# Designing a minibinder for a Chitinophagaceae thioredoxin-like fold domain-containing protein

Target sequence: MSFAELDWQMTKEKKYVVVYIRSKHCTYCLMQEAQLRKNSHLKLRLERDFYFVEGKAEEDSVIVFDHTAYGNPDPQNPRQVNDFVTVYGKDKEGMVGYPLWLYFDKNYRLLLRFYGLMPPENILKILDRISAVSGEQ

Starting binder: SEEEEEQAFRPAHAFANQEEEASPLEKEIMEELAEDNPEFMGILLDARRKYREMRREGASKEELRELVREKHEKLMEWYEREERR

Predicted complex (target, then binder):
Amino acid sequence: MSFAELDWQMTKEKKYVVVYIRSKHCTYCLMQEAQLRKNSHLKLRLERDFYFVEGKAEEDSVIVFDHTAYGNPDPQNPRQVNDFVTVYGKDKEGMVGYPLWLYFDKNYRLLLRFYGLMPPENILKILDRISAVSGEQ
Amino acid sequence: SEEEEEQAFRPAHAFANQEEEASPLEKEIMEELAEDNPEFMGILLDARRKYREMRREGASKEELRELVREKHEKLMEWYEREERR
Repeated sequence: MSFAELDWQMTKEKKYVVVYIRSKHCTYCLMQEAQLRKNSHLKLRLERDFYFVEGKAEEDSVIVFDHTAYGNPDPQNPRQVNDFVTVYGKDKEGMVGYPLWLYFDKNYRLLLRFYGLMPPENILKILDRISAVSGEQ
Repeated sequence: SEEEEEQAFRPAHAFANQEEEASPLEKEIMEELAEDNPEFMGILLDARRKYREMRREGASKEELRELVREKHEKLMEWYEREERR
């Protein structure tokens, strides 16, 4: 789903959120997306049990997330990323690995951040761990 | 393309600091992933350790790019084996 779809879905039913961000010209992103297409179990888990949001780092449109608007401060610069990625994706040194995997609770609080190509079995493990935490509450 | 190679082999993209800011939950999950998938996780962790050592020793940008290429090749070999299963 898109960030716009997430915004209105969260007003109806709160779920944990998984955000996947690709970049332009990203070989690992193409591989990851192919793996997601081939793994029907992982795809079903992401779509059924979570809100699964897909975006791009260079998004020119305003992203609304947790009642906050994130723009692209310089859309004429092809290397400029949306402020969503600046806030959630960059480490202390300003570096980001792609694909970017972000995991949020029902209150938009960041639980987990992982950089780079992630095997489907590792993603499933993460989803199981997050589901176990949610089930305890 | 040259843009794809630069994207794939940039040290900043390859070695964004996963563990320094990790929460207790992230650390637990990383340990569990290393138990479940030791070869894959070993490729990532070994490359990161080498990167930190080379940064401390003043390695050149080209030396760091070679480390990224080594990591990439090991990852691709791992994925090729996994696809044959």

All structures and binding changes here are computed predictions, not laboratory measurements.

## Candidate 1

Problem: With the starting binder as baseline, what do E3F, E28K and M76E do?

Solution: They are predicted to impair binding greatly, and no reliable pose emerges. E28K reverses a charge paired with target R129, while M76E charges a side chain that lay against target M31. Either could be responsible.

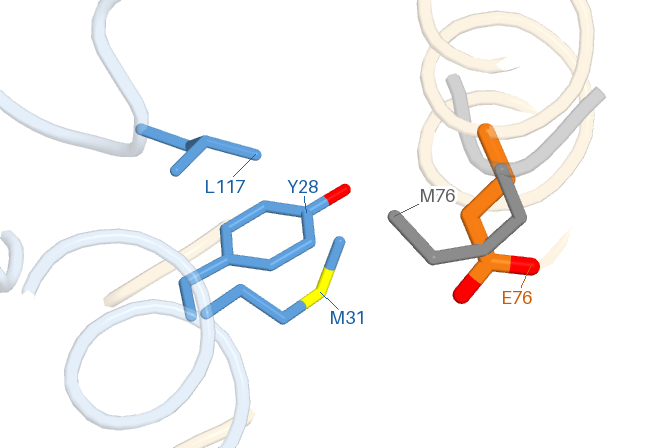
M76E, old side chain gray and new orange, with target Y28, M31 and L117 in blue. In every panel, a dashed line is a polar contact in that particular model; the text counts only contacts that most of the models share.

## Candidate 2

Problem: How do E4Q and A16H, both in helix 1, fare?

Solution: The predicted effect is negative. A16 nestles against target M95, V96 and Y115, whereas histidine only grazes target R113 in a shifted pose. It may be too bulky.

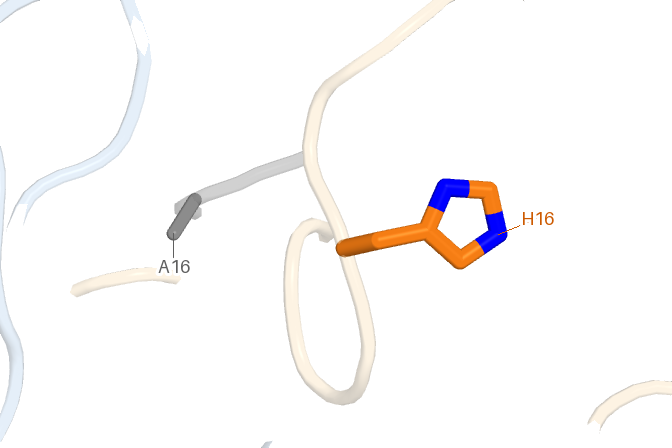
A16H, with the old binder overlaid on the new pose.

## Candidate 3

Problem: What follows from L33S and L75F?

Solution: The predicted effect is strongly negative. In helix 2, serine trades leucine's packing against target N122 and K125 for a hydrogen bond to N122, and the binder moves. Position 75 still only brushes target Y28, so lost nonpolar bulk at 33 seems the likelier cause.

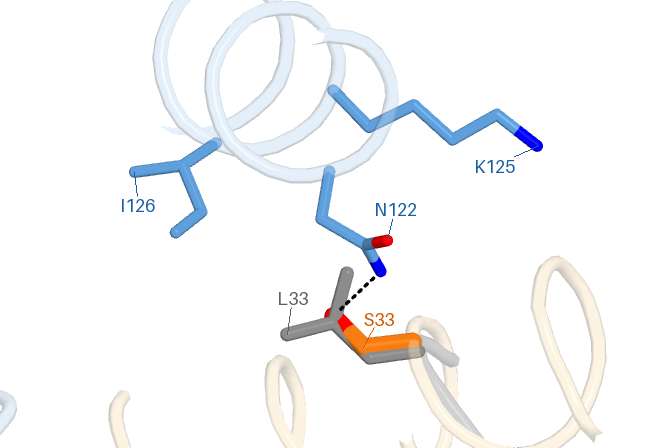
L33S with target N122, K125 and I126.

## Candidate 4

Problem: What do E28Y and Y79F change?

Solution: Predicted binding is essentially unchanged, and the baseline stays. Position 28 swaps its salt bridge with target R129 for packing, while ring 79 moves from target L117 to Q35. Neither the bridge nor Y79's hydroxyl appears essential here.

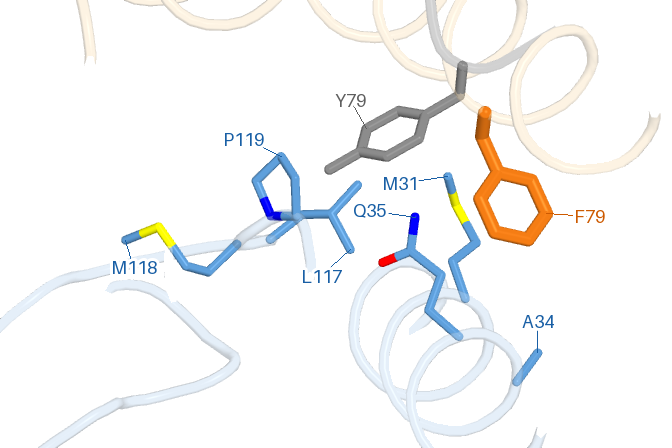
Y79F with target M31, Q35 and L117.

## Candidate 5

Problem: How do E4A and Q7N, early in helix 1, compare?

Solution: They are predicted to improve binding and join the baseline. A4 now rests against target H25, while position 7 lets go of it. This exchange does not clearly explain the gain.

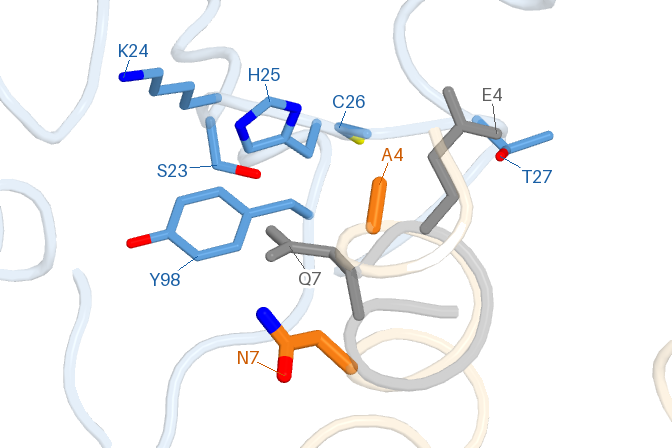
Q7N and E4A with target H25, C26 and Y98.

## Candidate 6

Problem: What happens with Q18R and E32M?

Solution: The pair is predicted to impair binding. Q18 hydrogen-bonds to the backbone of target R113 and Y115; arginine instead brings a positive charge near R113, probably repelling it, and the pose changes. M32 also forfeits a salt bridge to target R129.

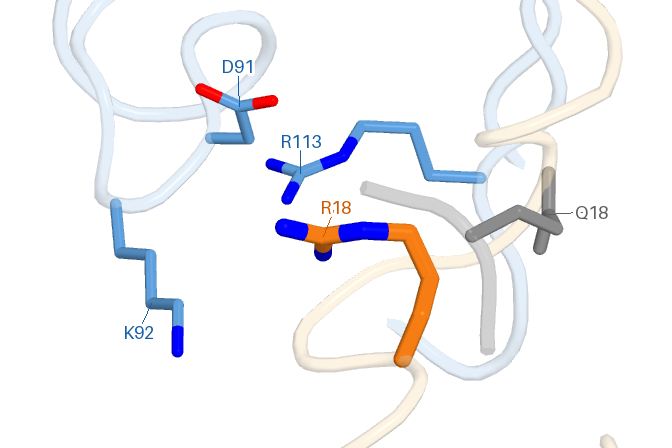
Q18R, poses overlaid, with target D91, K92 and R113.

## Candidate 7

Problem: What about the neighboring substitutions N17Q and Q18M?

Solution: Their predicted effect is negative. Position 17 loses its hold on target D91. Methionine, lacking glutamine's amide for bonding to the target backbone, finds no lasting contact, which may contribute.

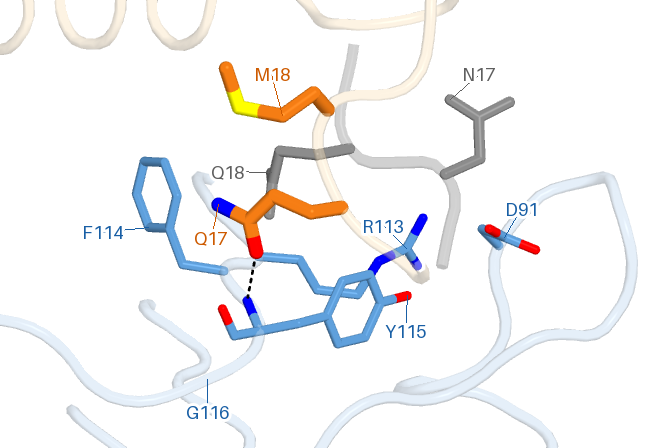
Q18M and N17Q with target D91, R113 and Y115.

## Candidate 8

Problem: How does the baseline respond to A8F and W78Y?

Solution: The predicted effect is positive, and both are kept. F8 reaches target Y28, where alanine had no steady partner, and ring 78 stays against target P119. The binder resettles, with N7 and R10 bonding to the target backbone at H25 and V96, respectively. The new aromatic contact plausibly helps, though neither substitution is tested alone.

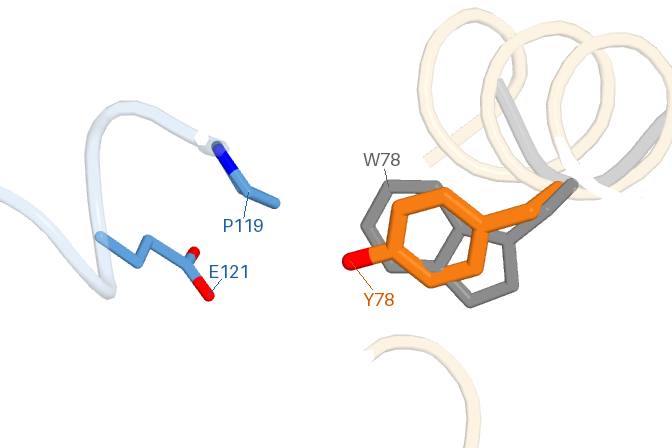
W78Y with target P119 and E121.

## Candidate 9

Problem: What do F15Y in helix 1 and N37E in a loop do?

Solution: They are predicted to impair binding sharply. Y15 adds target Y115 to its F114 contact, and E37 exchanges a hydrogen bond to target N122 for a salt bridge to K125. However, binder N7, F8 and R10 lose contacts, perhaps outweighing those additions.

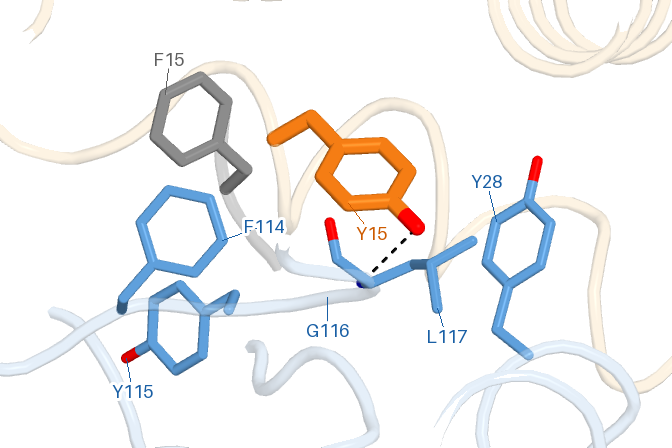
F15Y, poses overlaid, with target F114 and Y115.

## Candidate 10

Problem: How do E26R, Y79F and E83D fare together?

Solution: The predicted effect is negative. F79 keeps target L117 and P119 but loses M31 and Q35, and binder F8 leaves target Y28 as the pose moves. These losses may outweigh R26's new bond to the backbone of target R113. Position 83 remains unengaged.

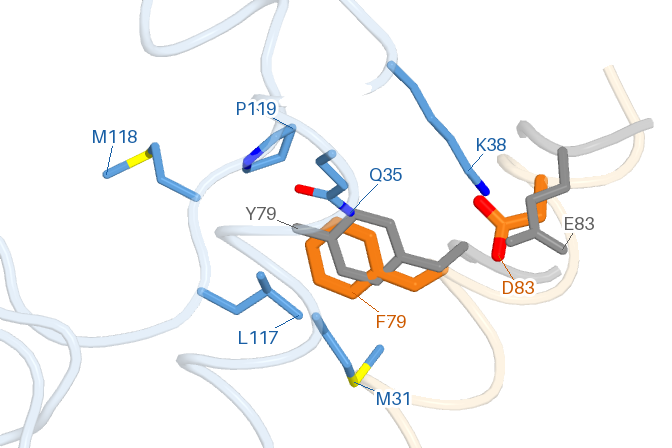
Y79F and E83D with target M31, Q35, L117 and P119.

## Candidate 11

Problem: What results from R10K, Q18R and E19D in helix 1?

Solution: The trio is predicted to impair binding severely. Lysine retains the charge but not arginine's packing against target M95 or its bond to the V96 backbone. R18 loses glutamine's bond to the backbone of target R113. Both losses could matter; position 19 has no steady partner either way.

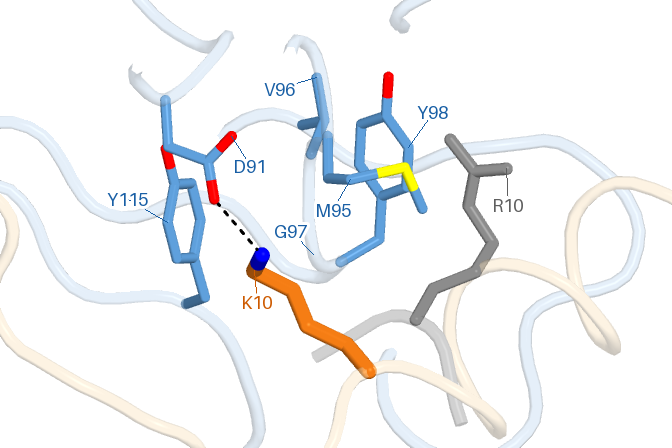
R10K with target M95, V96 and G97.

## Candidate 12

Problem: What about R10V with E19Y?

Solution: The predicted effect is strongly negative. Valine only skims target M95, V96 and G97, and Y19 finds no partner. As with lysine, the likely deficit is arginine's reach and hydrogen bonding.

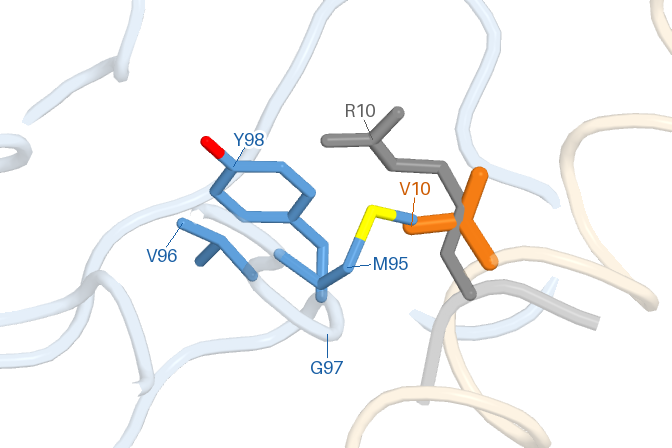
R10V with target M95, V96 and G97.

## Candidate 13

Problem: How do H13S, E28F and R55L compare with the baseline?

Solution: They are predicted to impair binding greatly. Target E93 loses both a hydrogen bond from H13 and a salt bridge from R55 in helix 3. F28 lies against target R129, as tyrosine did without evident cost, so suspicion falls more on positions 13 and 55.

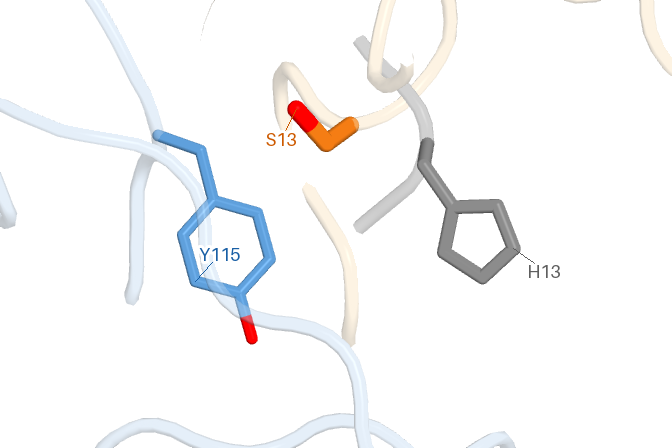
H13S, poses overlaid, with target Y115.

## Candidate 14

Problem: What do L33W and Y79V do?

Solution: A large negative effect is predicted. Tryptophan gains target P119 but gives up leucine's contacts with K125 and I126. Y79 spans target M31, Q35, L117 and P119, while valine reaches only M31. Nonpolar character alone seems insufficient without matching shape.

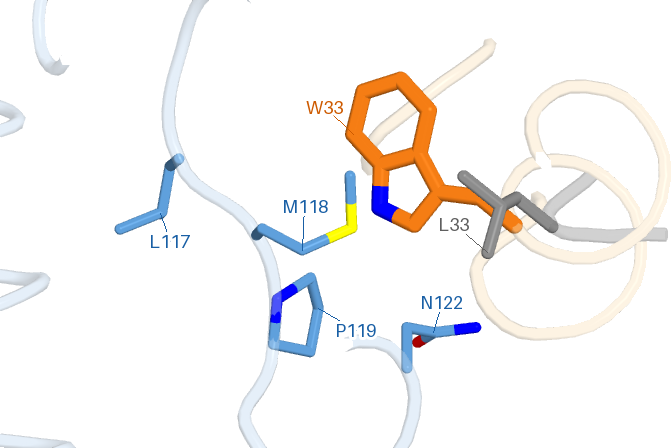
L33W, poses overlaid, with target M118, P119 and N122.

## Candidate 15

Problem: What follows from N17H and E26L?

Solution: These are predicted to impair binding markedly. Histidine loses asparagine's hydrogen bonds to target D91 and E93. L26 adds target F114 to its L112 contact, apparently too little to compensate.

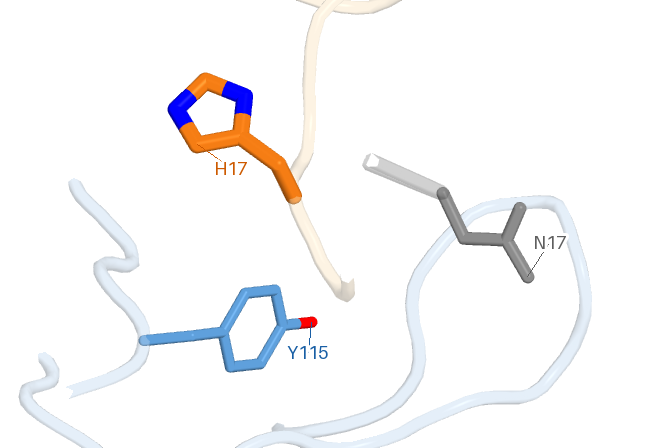
N17H, poses overlaid, with target Y115.

## Candidate 16

Problem: How do Q18M, F40L and Y79S fare?

Solution: The predicted effect is strongly negative, and the binder cannot be placed confidently. In the baseline, F40 and Y79 together cover target L117, M118 and P119. Removing both rings and Q18's amide probably strips away too much support.

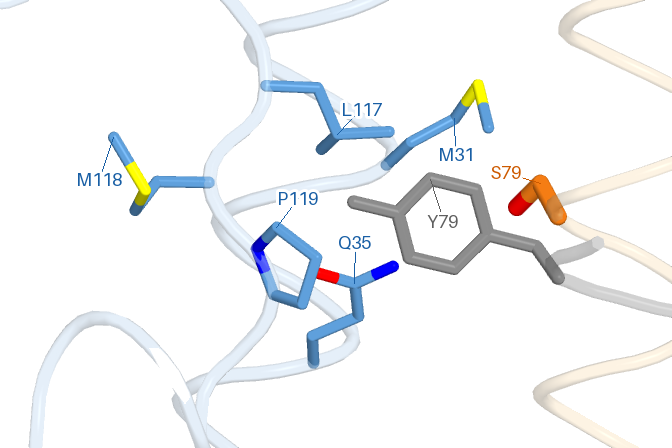
Y79S with target M31, Q35, L117 and P119.

## Candidate 17

Problem: What happens with F8N, F40N and Y79R?

Solution: They are predicted to impair binding drastically, leaving no dependable pose. Rings that met target Y28, M31, M118 and P119 become polar or charged side chains, presumably ill-suited to that largely nonpolar surface.

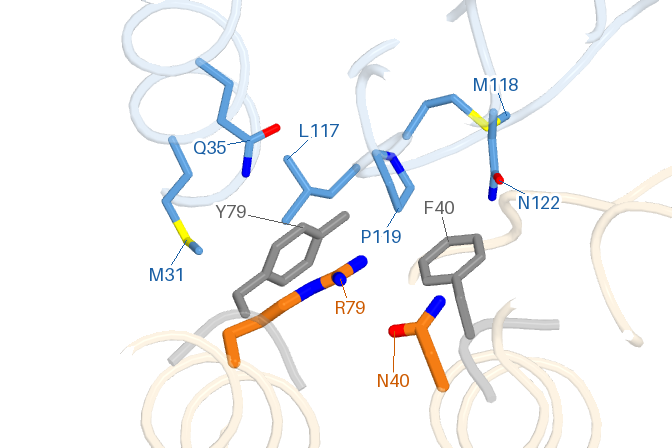
Y79R and F40N with target M31, M118 and P119.

## Candidate 18

Problem: What results from P11A, E20D and R55K?

Solution: They are predicted to improve binding and enter the baseline. A11 keeps target Y28 while releasing G97 and Y115. D20 gains a salt bridge to target K92, and K55 preserves the one to target E93. Removing proline may relax helix 1, where N7 now bonds to the backbone of target T27 and Y28 instead of H25, but the contributions cannot be separated.

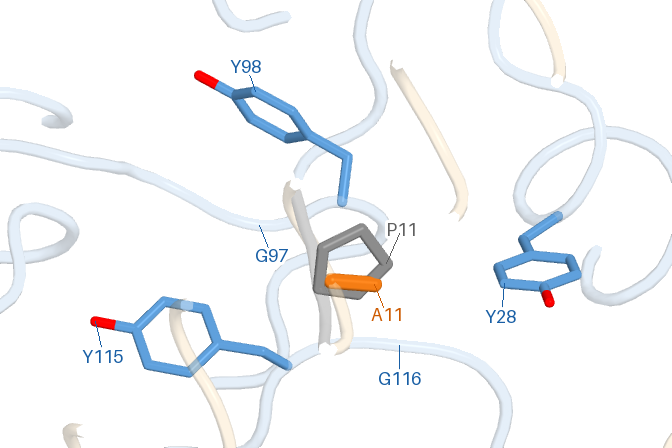
P11A with target Y28, G97 and Y115.

## What the target wants

The best design carries E4A, Q7N, A8F, P11A, E20D, R55K and W78Y. It has a confidently modelled interface and is predicted to bind far better than the start.

Final binder: SEEAEENFFRAAHAFANQEDEASPLEKEIMEELAEDNPEFMGILLDARRKYREMKREGASKEELRELVREKHEKLMEYYEREERR

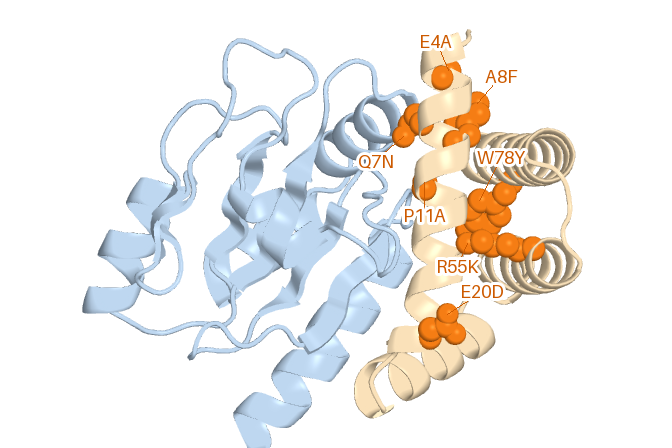
The final complex, target pale blue and binder pale orange, with substituted side chains as orange spheres.

Because substitutions come in groups, individual preferences are inferences. The predictions favor well-fitted nonpolar packing: binder F8 on target Y28, F15 on target F114, L33 on target M118 and I126, F40 on target M118 and P119, and Y79 across target M31, Q35, L117 and P119.

Along helix 1, they favor specific hydrogen-bonding side chains: N7 and R10 for the target backbone, H13 and N17 for the target loop containing D91 and E93, and Q18 for target R113. Alanine appears preferable to proline at 11. Complementary charges complete the interface, with D20 facing target K92, a basic residue at 55 facing target E93, and helix 2 acids facing target K125 and R129.

The predictions disfavor removing the rings at 40 and 79, resizing L33, placing charge against target M31 or arginine at 18 beside target R113, and replacing R10 or N17 even with close chemical relatives.